Changing a nanobody against a DUF6894 protein

The target was a DUF6894 domain-containing protein from Fulvimarina manganoxydans, or possibly one domain of it.

Target sequence: MTHASGAAMPRFFFHVTNGARELDREGTELPSFEAARAQAVMFGATVLQHQPDLVLNSGSWRVEVTDETGCLLFVIAMLAMSSPQAEAIH

Starting nanobody, numbered sequentially along the chain: DVQLVESGGGLVQPGGSLRLSCAASESGFAIGFMAWYRQGPGEQRELVAVISSGSLKHYADSVKGRFTISRDNAKNMVYLLMSNLRPEDTAVYYCNRVNEEPWGQGTQVTVSS

Co-folded model of the target and the binder:
Amino acid sequence: MTHASGAAMPRFFFHVTNGARELDREGTELPSFEAARAQAVMFGATVLQHQPDLVLNSGSWRVEVTDETGCLLFVIAMLAMSSPQAEAIH
Amino acid sequence: DVQLVESGGGLVQPGGSLRLSCAASESGFAIGFMAWYRQGPGEQRELVAVISSGSLKHYADSVKGRFTISRDNAKNMVYLLMSNLRPEDTAVYYCNRVNEEPWGQGTQVTVSS
């Protein structure tokens, strides 16, 4: 953990991709990278619990977590793929 | 028990705007995810928007670009700013902490000319 003087916490940006990328321009101050990973997982679980079609219709849904410089730190993705057998059903 | 009280609904013409408010009685609110849901006549309740404890947000496709969810942790408030309202937005709107069971009374939004 880097030493932070005063009140500054790291800021993380959570960009959502479901076909098009939706940028998080505001970001969230969180105490650690581990907290940012947990937030991304919990957010994704909440959204997909209520809107599973985000994955089922497009095949994928993901959150890309970056720092203030835009460096990619973590990705969570949900994928839905049908087998070739299921796709051949008439 | 946390009490969630929705307010700010009303009758508005198509193209109009409303701001819904959600007040919570306890400070634990500032840590969790909050969401707005709506239920139209004869319909199942659907998710409208989600906000994390910070600024991570998600919107249903039907409201994206028109609605904005926000929170003010100091006031223990969550808001839904609704713009460019359409008749299909007519519903009772509910706020809740995600994974919490008790639903409030909701606030009726009616979009009609």
């Amino acid at each position: 953990m880097t030493h932070a003087s005063g009140a500054a916490m790291p800021r993380f940006f959570f960009h959502v991709t479901n076909g098009a990328r939706e940028l998080d321009r505001e970001g969230t101050e969180l105490p650690s990278f581990e907290a940012a990973r947990a937030q991304a997982v919990m957010f994704g679980a909440t959204v997909l619990q209520h809107q599973p079609d985000l994955v089922l219709n497009s095949g994928s849904w993901r959150v890309e977590v970056t720092d203030e410089t835009g460096c990619l730190l973590f990705v969570i993705a949900m994928l839905a793929m049908s087998s070739p057998q299921a796709e051949a059903i008439h | 028990d946390v009490q969630l009280v929705e307010s700010g609904g009303g009758l508005v013409q198509p193209g109009g705007s409303l701001r819904l408010s959600c007040a919570a009685s306890e400070s634990g609110f500032a840590i969790g995810f909050m969401a707005w849901y709506r239920q139209g006549p004869g319909e199942q309740r659907e998710l409208v928007a989600v906000i994390s404890s910070g600024s991570l947000k998600h919107y249903a496709d039907s409201v994206k670009g028109r609605f904005t969810i926000s929170r003010d942790n100091a006031k223990n408030m969550v808001y839904l700013l609704m713009s460019n309202l359409r008749p299909e937005d007519t519903a009772v709107y509910y706020c809740n902490r995600v994974n919490e069971e008790p639903w409030g009374q909701g606030t009726q939004v009616t979009v009609s000319s």

All structures and binding effects described here came from computation, and none was measured in a laboratory.

The first variant, L56E in the binder's CDR2, was disfavored by the calculation. Leu56 had rested against the target's Phe14 and Phe43, whereas the glutamate version could not be placed reliably. Burying a charge between aromatic rings was probably costly, and the starting design remained the baseline.

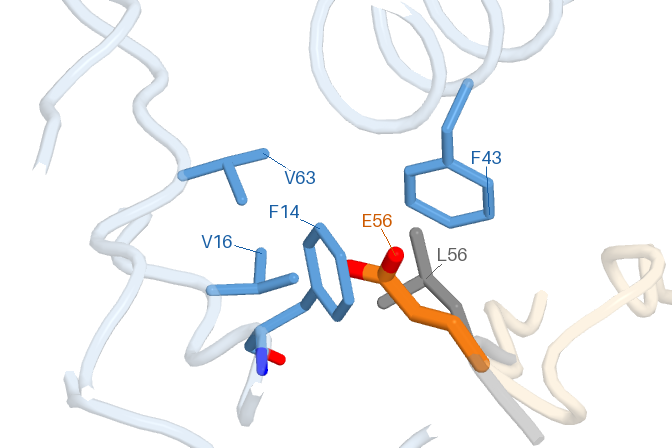
L56E overlaid on the earlier pose near target Phe14 and Phe43, with the old side chain in gray, the new one in orange and target residues in blue. Only one of the repeated predictions is pictured each time, with dashes for its possible hydrogen bonds; the text counts only contacts that most of the models share.

With F33L/Y59H, predicted affinity rose, and the pair entered the baseline. In CDR1, Leu33 kept the phenylalanine's contacts with target Met42 and Phe43 but let go of Gln39, which gained a hydrogen bond to the backbone of binder Ser53. Position 59 in CDR2 only grazed target Gln51 either way, and binder Tyr37 lost its hydrogen bond to target His50. These mixed effects did not single out either change.

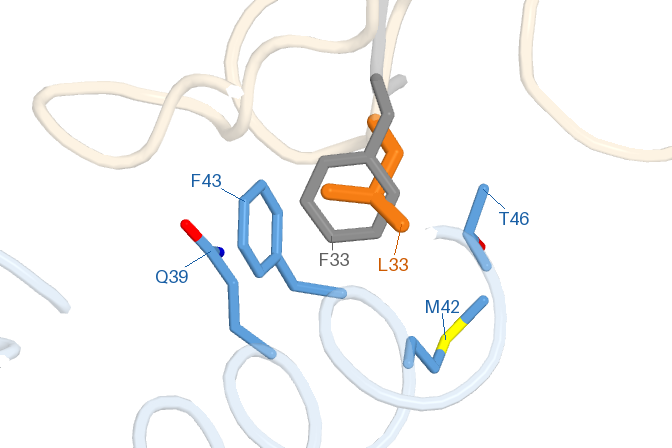
F33L beside target Gln39, Met42, Phe43 and Thr46.

L56I/H58F/N99G was strongly disfavored and yielded no dependable pose. Binder Leu56 and His58 had both touched target Phe43, with His58 also meeting Val47 and hydrogen bonding to Gln51. Asn99 in CDR3 had no stable target contact, though a glycine there could have loosened the loop. The loss could not be assigned to any one change.

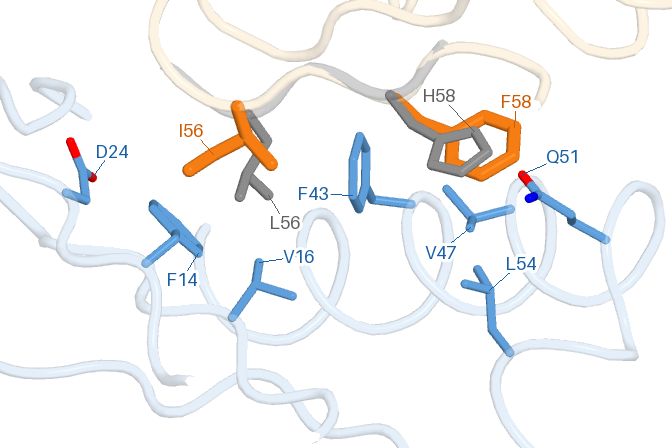
L56I and H58F overlaid on the earlier pose, near target Phe14, Phe43, Val47 and Gln51.

Predicted affinity fell with L33I/S55P. Binder Ile33 touched the same target residues as the leucine. In CDR2, Ser55 had hydrogen bonded to target Asp24 and Thr28, and Pro55 merely leaned against them. Proline has neither a hydroxyl nor a backbone NH, a plausible handicap beside this polar loop, although the change at 33 may also have mattered.

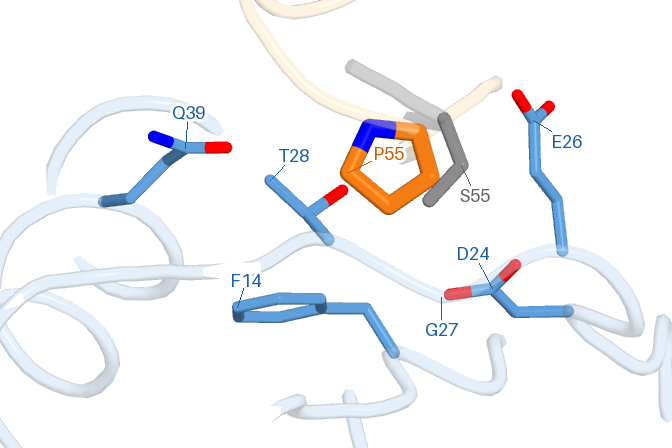
S55P beside target Asp24, Glu26, Gly27 and Thr28.

The calculation favored G54V/L56I/V98L, which became the baseline, and the pose shifted. In CDR2, Val54 settled against target Thr28 and Gln39, which glycine had only brushed, while Ile56 added Gln39 to its contacts with Phe14 and Phe43. In CDR3, position 98 moved from target Thr46 to His50, and binder Leu33 traded Met42 for Thr46. A closer nonpolar fit along the target helix may have helped, but the variant did not separate the three contributions.

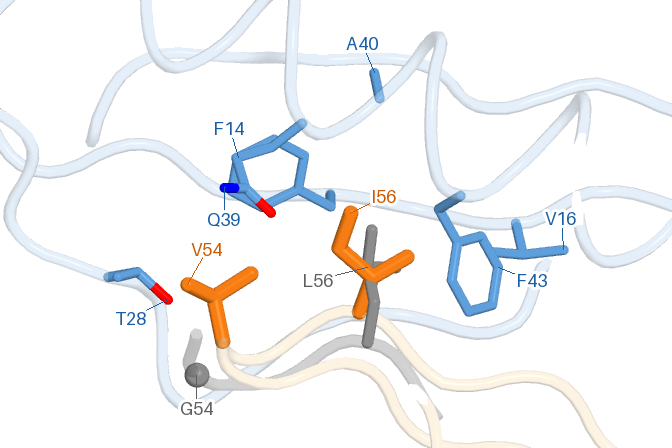
L56I and G54V among target Phe14, Thr28, Gln39 and Phe43.

L33P/S55N/I56L brought a large fall in predicted affinity. Binder Pro33 lost target Phe43 and scarcely reached Thr46. Asn55 kept a hydrogen bond to target Asp24 but none to Thr28, and Leu56 exchanged Gln39 for Val63. Proline may have both uncovered the helix and distorted CDR1, though it was not tested alone.

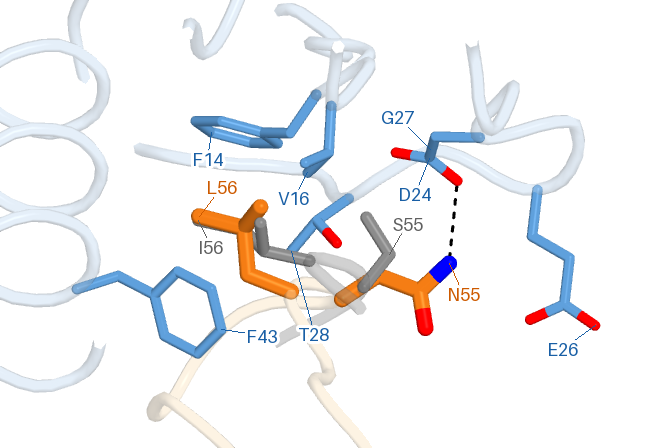
I56L and S55N near target Phe14, Asp24, Thr28 and Phe43.

I56L on its own was disfavored. The binder's leucine still met target Phe14 and Phe43, but again touched Val63 in place of Gln39. Since the two side chains are isomers, shape was the likely difference, with isoleucine's branch near the backbone suiting this pose better.

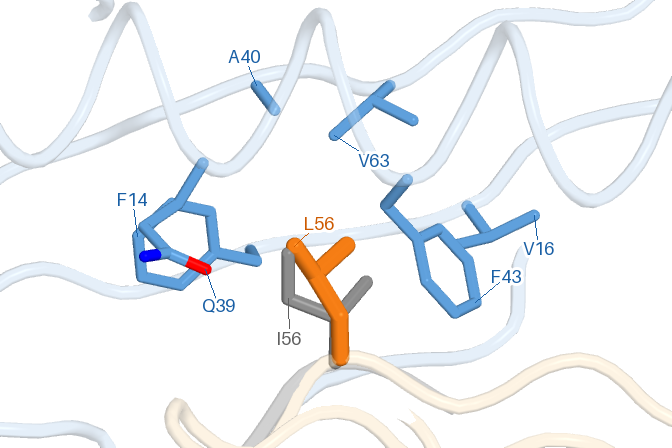
I56L among target Phe14, Gln39, Phe43 and Val63.

Next came S55W, and predicted affinity fell. Binder Ser55 had hydrogen bonded to target Asp24 and Thr28 while lying against Glu26 and Gly27. Tryptophan kept only a glancing contact with Thr28, which bonded to the backbone of binder Val54 instead. The large ring seemed poorly suited to this tight, polar spot.

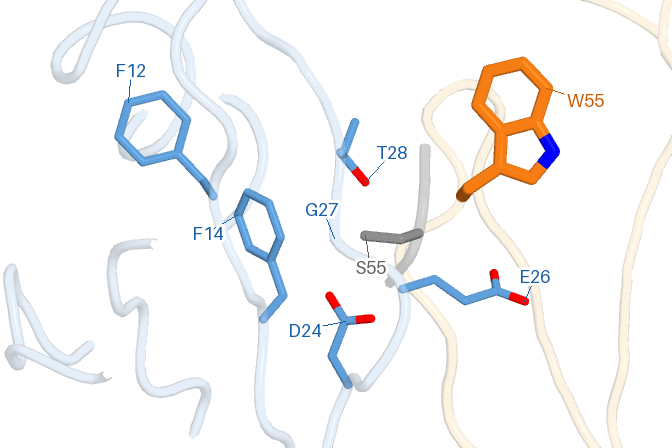
S55W next to target Asp24, Glu26, Gly27 and Thr28.

V50F, at the start of CDR2, was heavily disfavored. The ring kept valine's contacts with target Phe43 and Val47 and added Thr46, and binder Asn99 gained a hydrogen bond to target His50. However, binder Ser55 lost its side-chain bond to target Asp24 and its backbone bond to Thr28. The extra bulk probably pried the surfaces out of register, despite the new contacts.

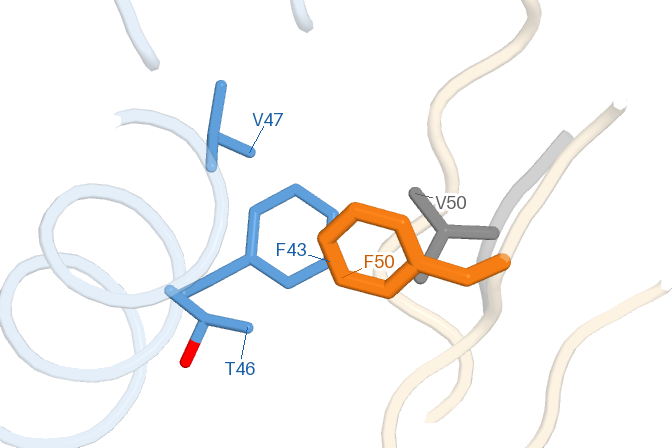
V50F facing target Phe43, Thr46 and Val47.

For S55G/H59Y, predicted affinity dropped sharply. Binder Gly55 had no lasting contact with the target. Tyr59 kept the backbone hydrogen bond that His59 made to target Glu22 in this pose, but lost the side-chain one, while binder Lys64 gained a salt bridge to Glu22. Either loss, or glycine's added flexibility, could have been responsible.

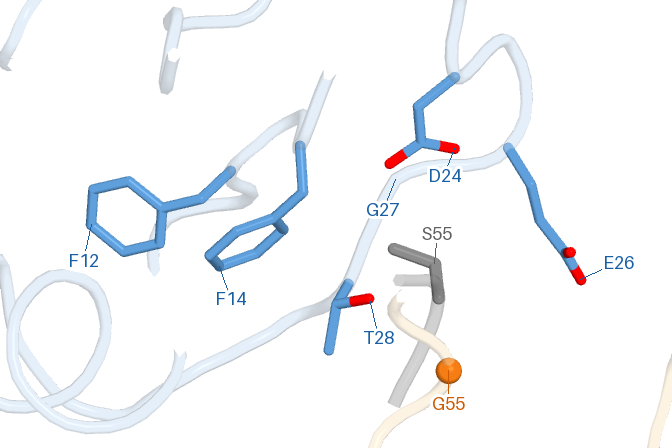
S55G beside target Asp24, Glu26, Gly27 and Thr28.

The calculation strongly disfavored K57H/L98P. Binder Lys57 in CDR2 had only skimmed target Val16, Glu22, Glu26 and Phe43, and histidine skimmed just Phe43. Pro98 touched target Thr46 rather than His50, and binder His58 lost its hydrogen bond to Glu22. Removing a positive charge near glutamates and constraining CDR3 were both possible causes.

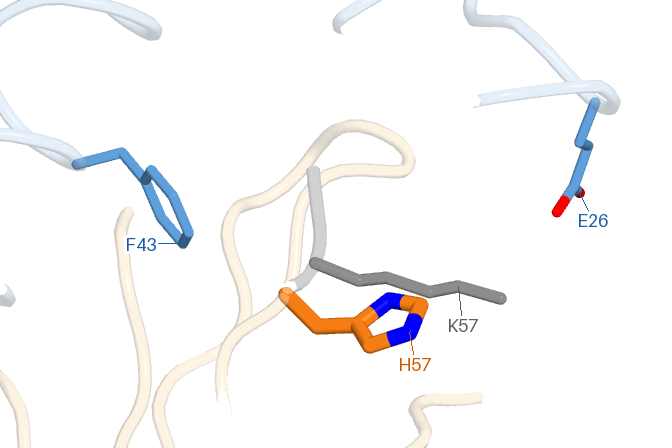
K57H near target Glu26 and Phe43.

V50G/H59F/L98I also lowered predicted affinity steeply, leaving the binder's placement uncertain. Glycine removed the side chain that had met target Phe43 and Val47, and phenylalanine could not repeat His59's side-chain hydrogen bond to target Glu22. Isoleucine reshaped the residue facing target His50. A cavity at binder position 50 was one reasonable, but unisolated, explanation.

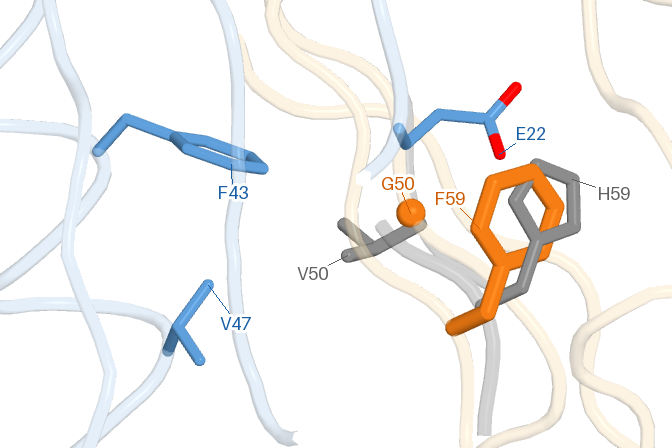
H59F and V50G with target Glu22, Phe43 and Val47.

S55N alone left predicted affinity about unchanged, so the baseline kept serine. The asparagine gave up serine's hydrogen bonds and only brushed target Thr28, which bonded to the backbone of binder Val54. Tryptophan had shown much the same pattern and fared worse, so contacts did not explain the difference. A small polar residue may have mattered more here than any particular hydrogen bond.

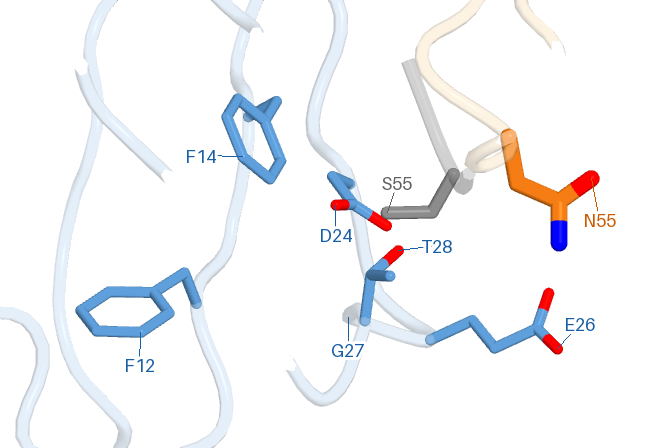
S55N beside target Asp24, Glu26, Gly27 and Thr28.

With L98Q, predicted affinity fell. The glutamine still lay against target His50, but across the interface binder Ser55 lost its contact with Gly27, its side-chain bond to Asp24 and its backbone bond to Thr28. Leucine's nonpolar surface may have seated the binder better against the helix.

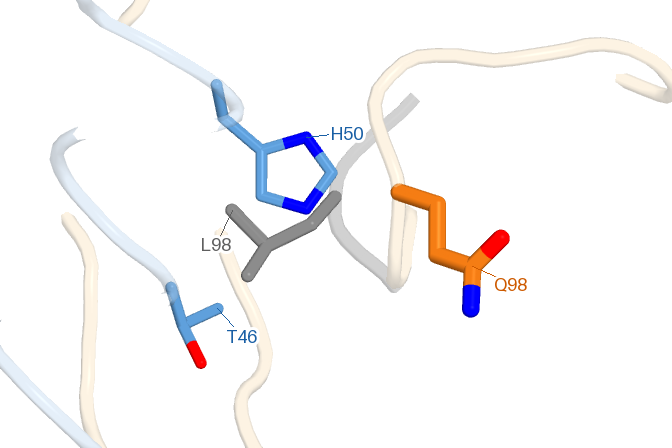
L98Q near target Thr46 and His50.

V50S/S53Y was disfavored by a wide margin, with no trustworthy pose. Serine put a small polar group where binder Val50 had met target Phe43 and Val47. Tyrosine added bulk in CDR2 where Ser53 had only just reached target Gln39. Lost nonpolar contact, crowding or both could have caused the fall.

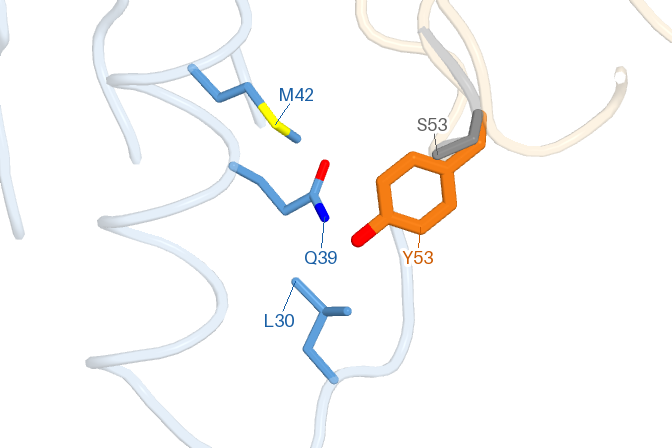
S53Y overlaid on the earlier pose, near target Leu30, Gln39 and Met42.

H58F by itself was favored and became the baseline. Since the pose shift, binder His58 had sat among target Val16, Asn18, Leu54 and Trp61 and hydrogen bonded to Glu22. Phenylalanine gave up that bond, kept the other neighbors and also reached Phe43 and Val47, apparently a better match for this largely hydrophobic pocket. Binder Asp61 gained a hydrogen bond to the backbone of target Ala20, and binder Glu100 met target His50. Both this change and L56I had been in the disfavored L56I/H58F/N99G, which pointed to N99G or the different starting context as the trouble there.

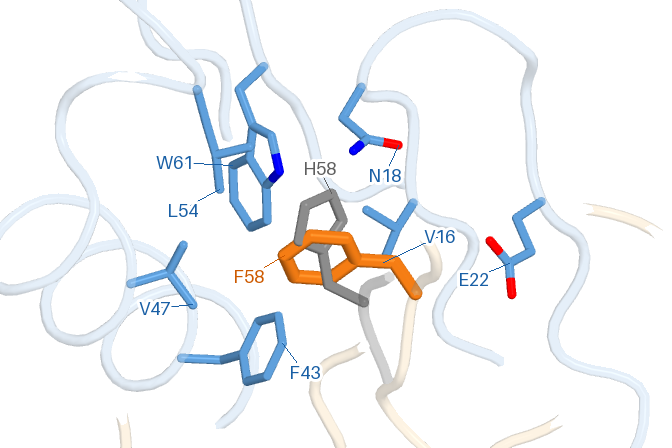
H58F among target Val16, Asn18, Phe43, Val47, Leu54 and Trp61.

That variant was the best overall and carried F33L/G54V/L56I/H58F/Y59H/V98L. Its predicted affinity was far above that of the starting design, and its modelled interface was moderately confident.

Final sequence: DVQLVESGGGLVQPGGSLRLSCAASESGFAIGLMAWYRQGPGEQRELVAVISSVSIKFHADSVKGRFTISRDNAKNMVYLLMSNLRPEDTAVYYCNRLNEEPWGQGTQVTVSS

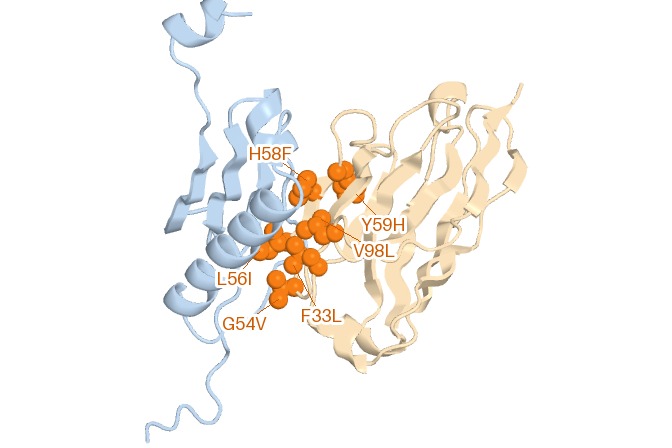
The whole final complex, with the target in pale blue, the binder in pale orange and the side chains that differ from the start as orange spheres.

Taken together, the predictions favored a well-fitted nonpolar surface around the target's Phe43, supplied mainly by binder Leu33, Val50, Ile56 and Phe58. Single changes supported phenylalanine over histidine at 58, isoleucine over leucine at 56, valine over phenylalanine at 50, and leucine over glutamine at 98, facing target Thr46, Val47 and His50. Leu33 and Val54 arrived alongside other changes, so their individual value was less certain.

Along the target loop from Asn18 to Thr28, the predictions leaned toward polar partners. Serine or asparagine suited binder position 55, and the final model had binder His59 hydrogen bonding to target Glu22, with Asp61 and Lys64 bonding to the backbone of target Ala20. The clearest things to avoid were a negative charge at binder position 56 and large rings at 50 or 55. Proline at 33, 55 or 98, glycine at 50, 55 or 99, and serine at 50 appeared only in disfavored combinations, so the predictions counted against them less directly.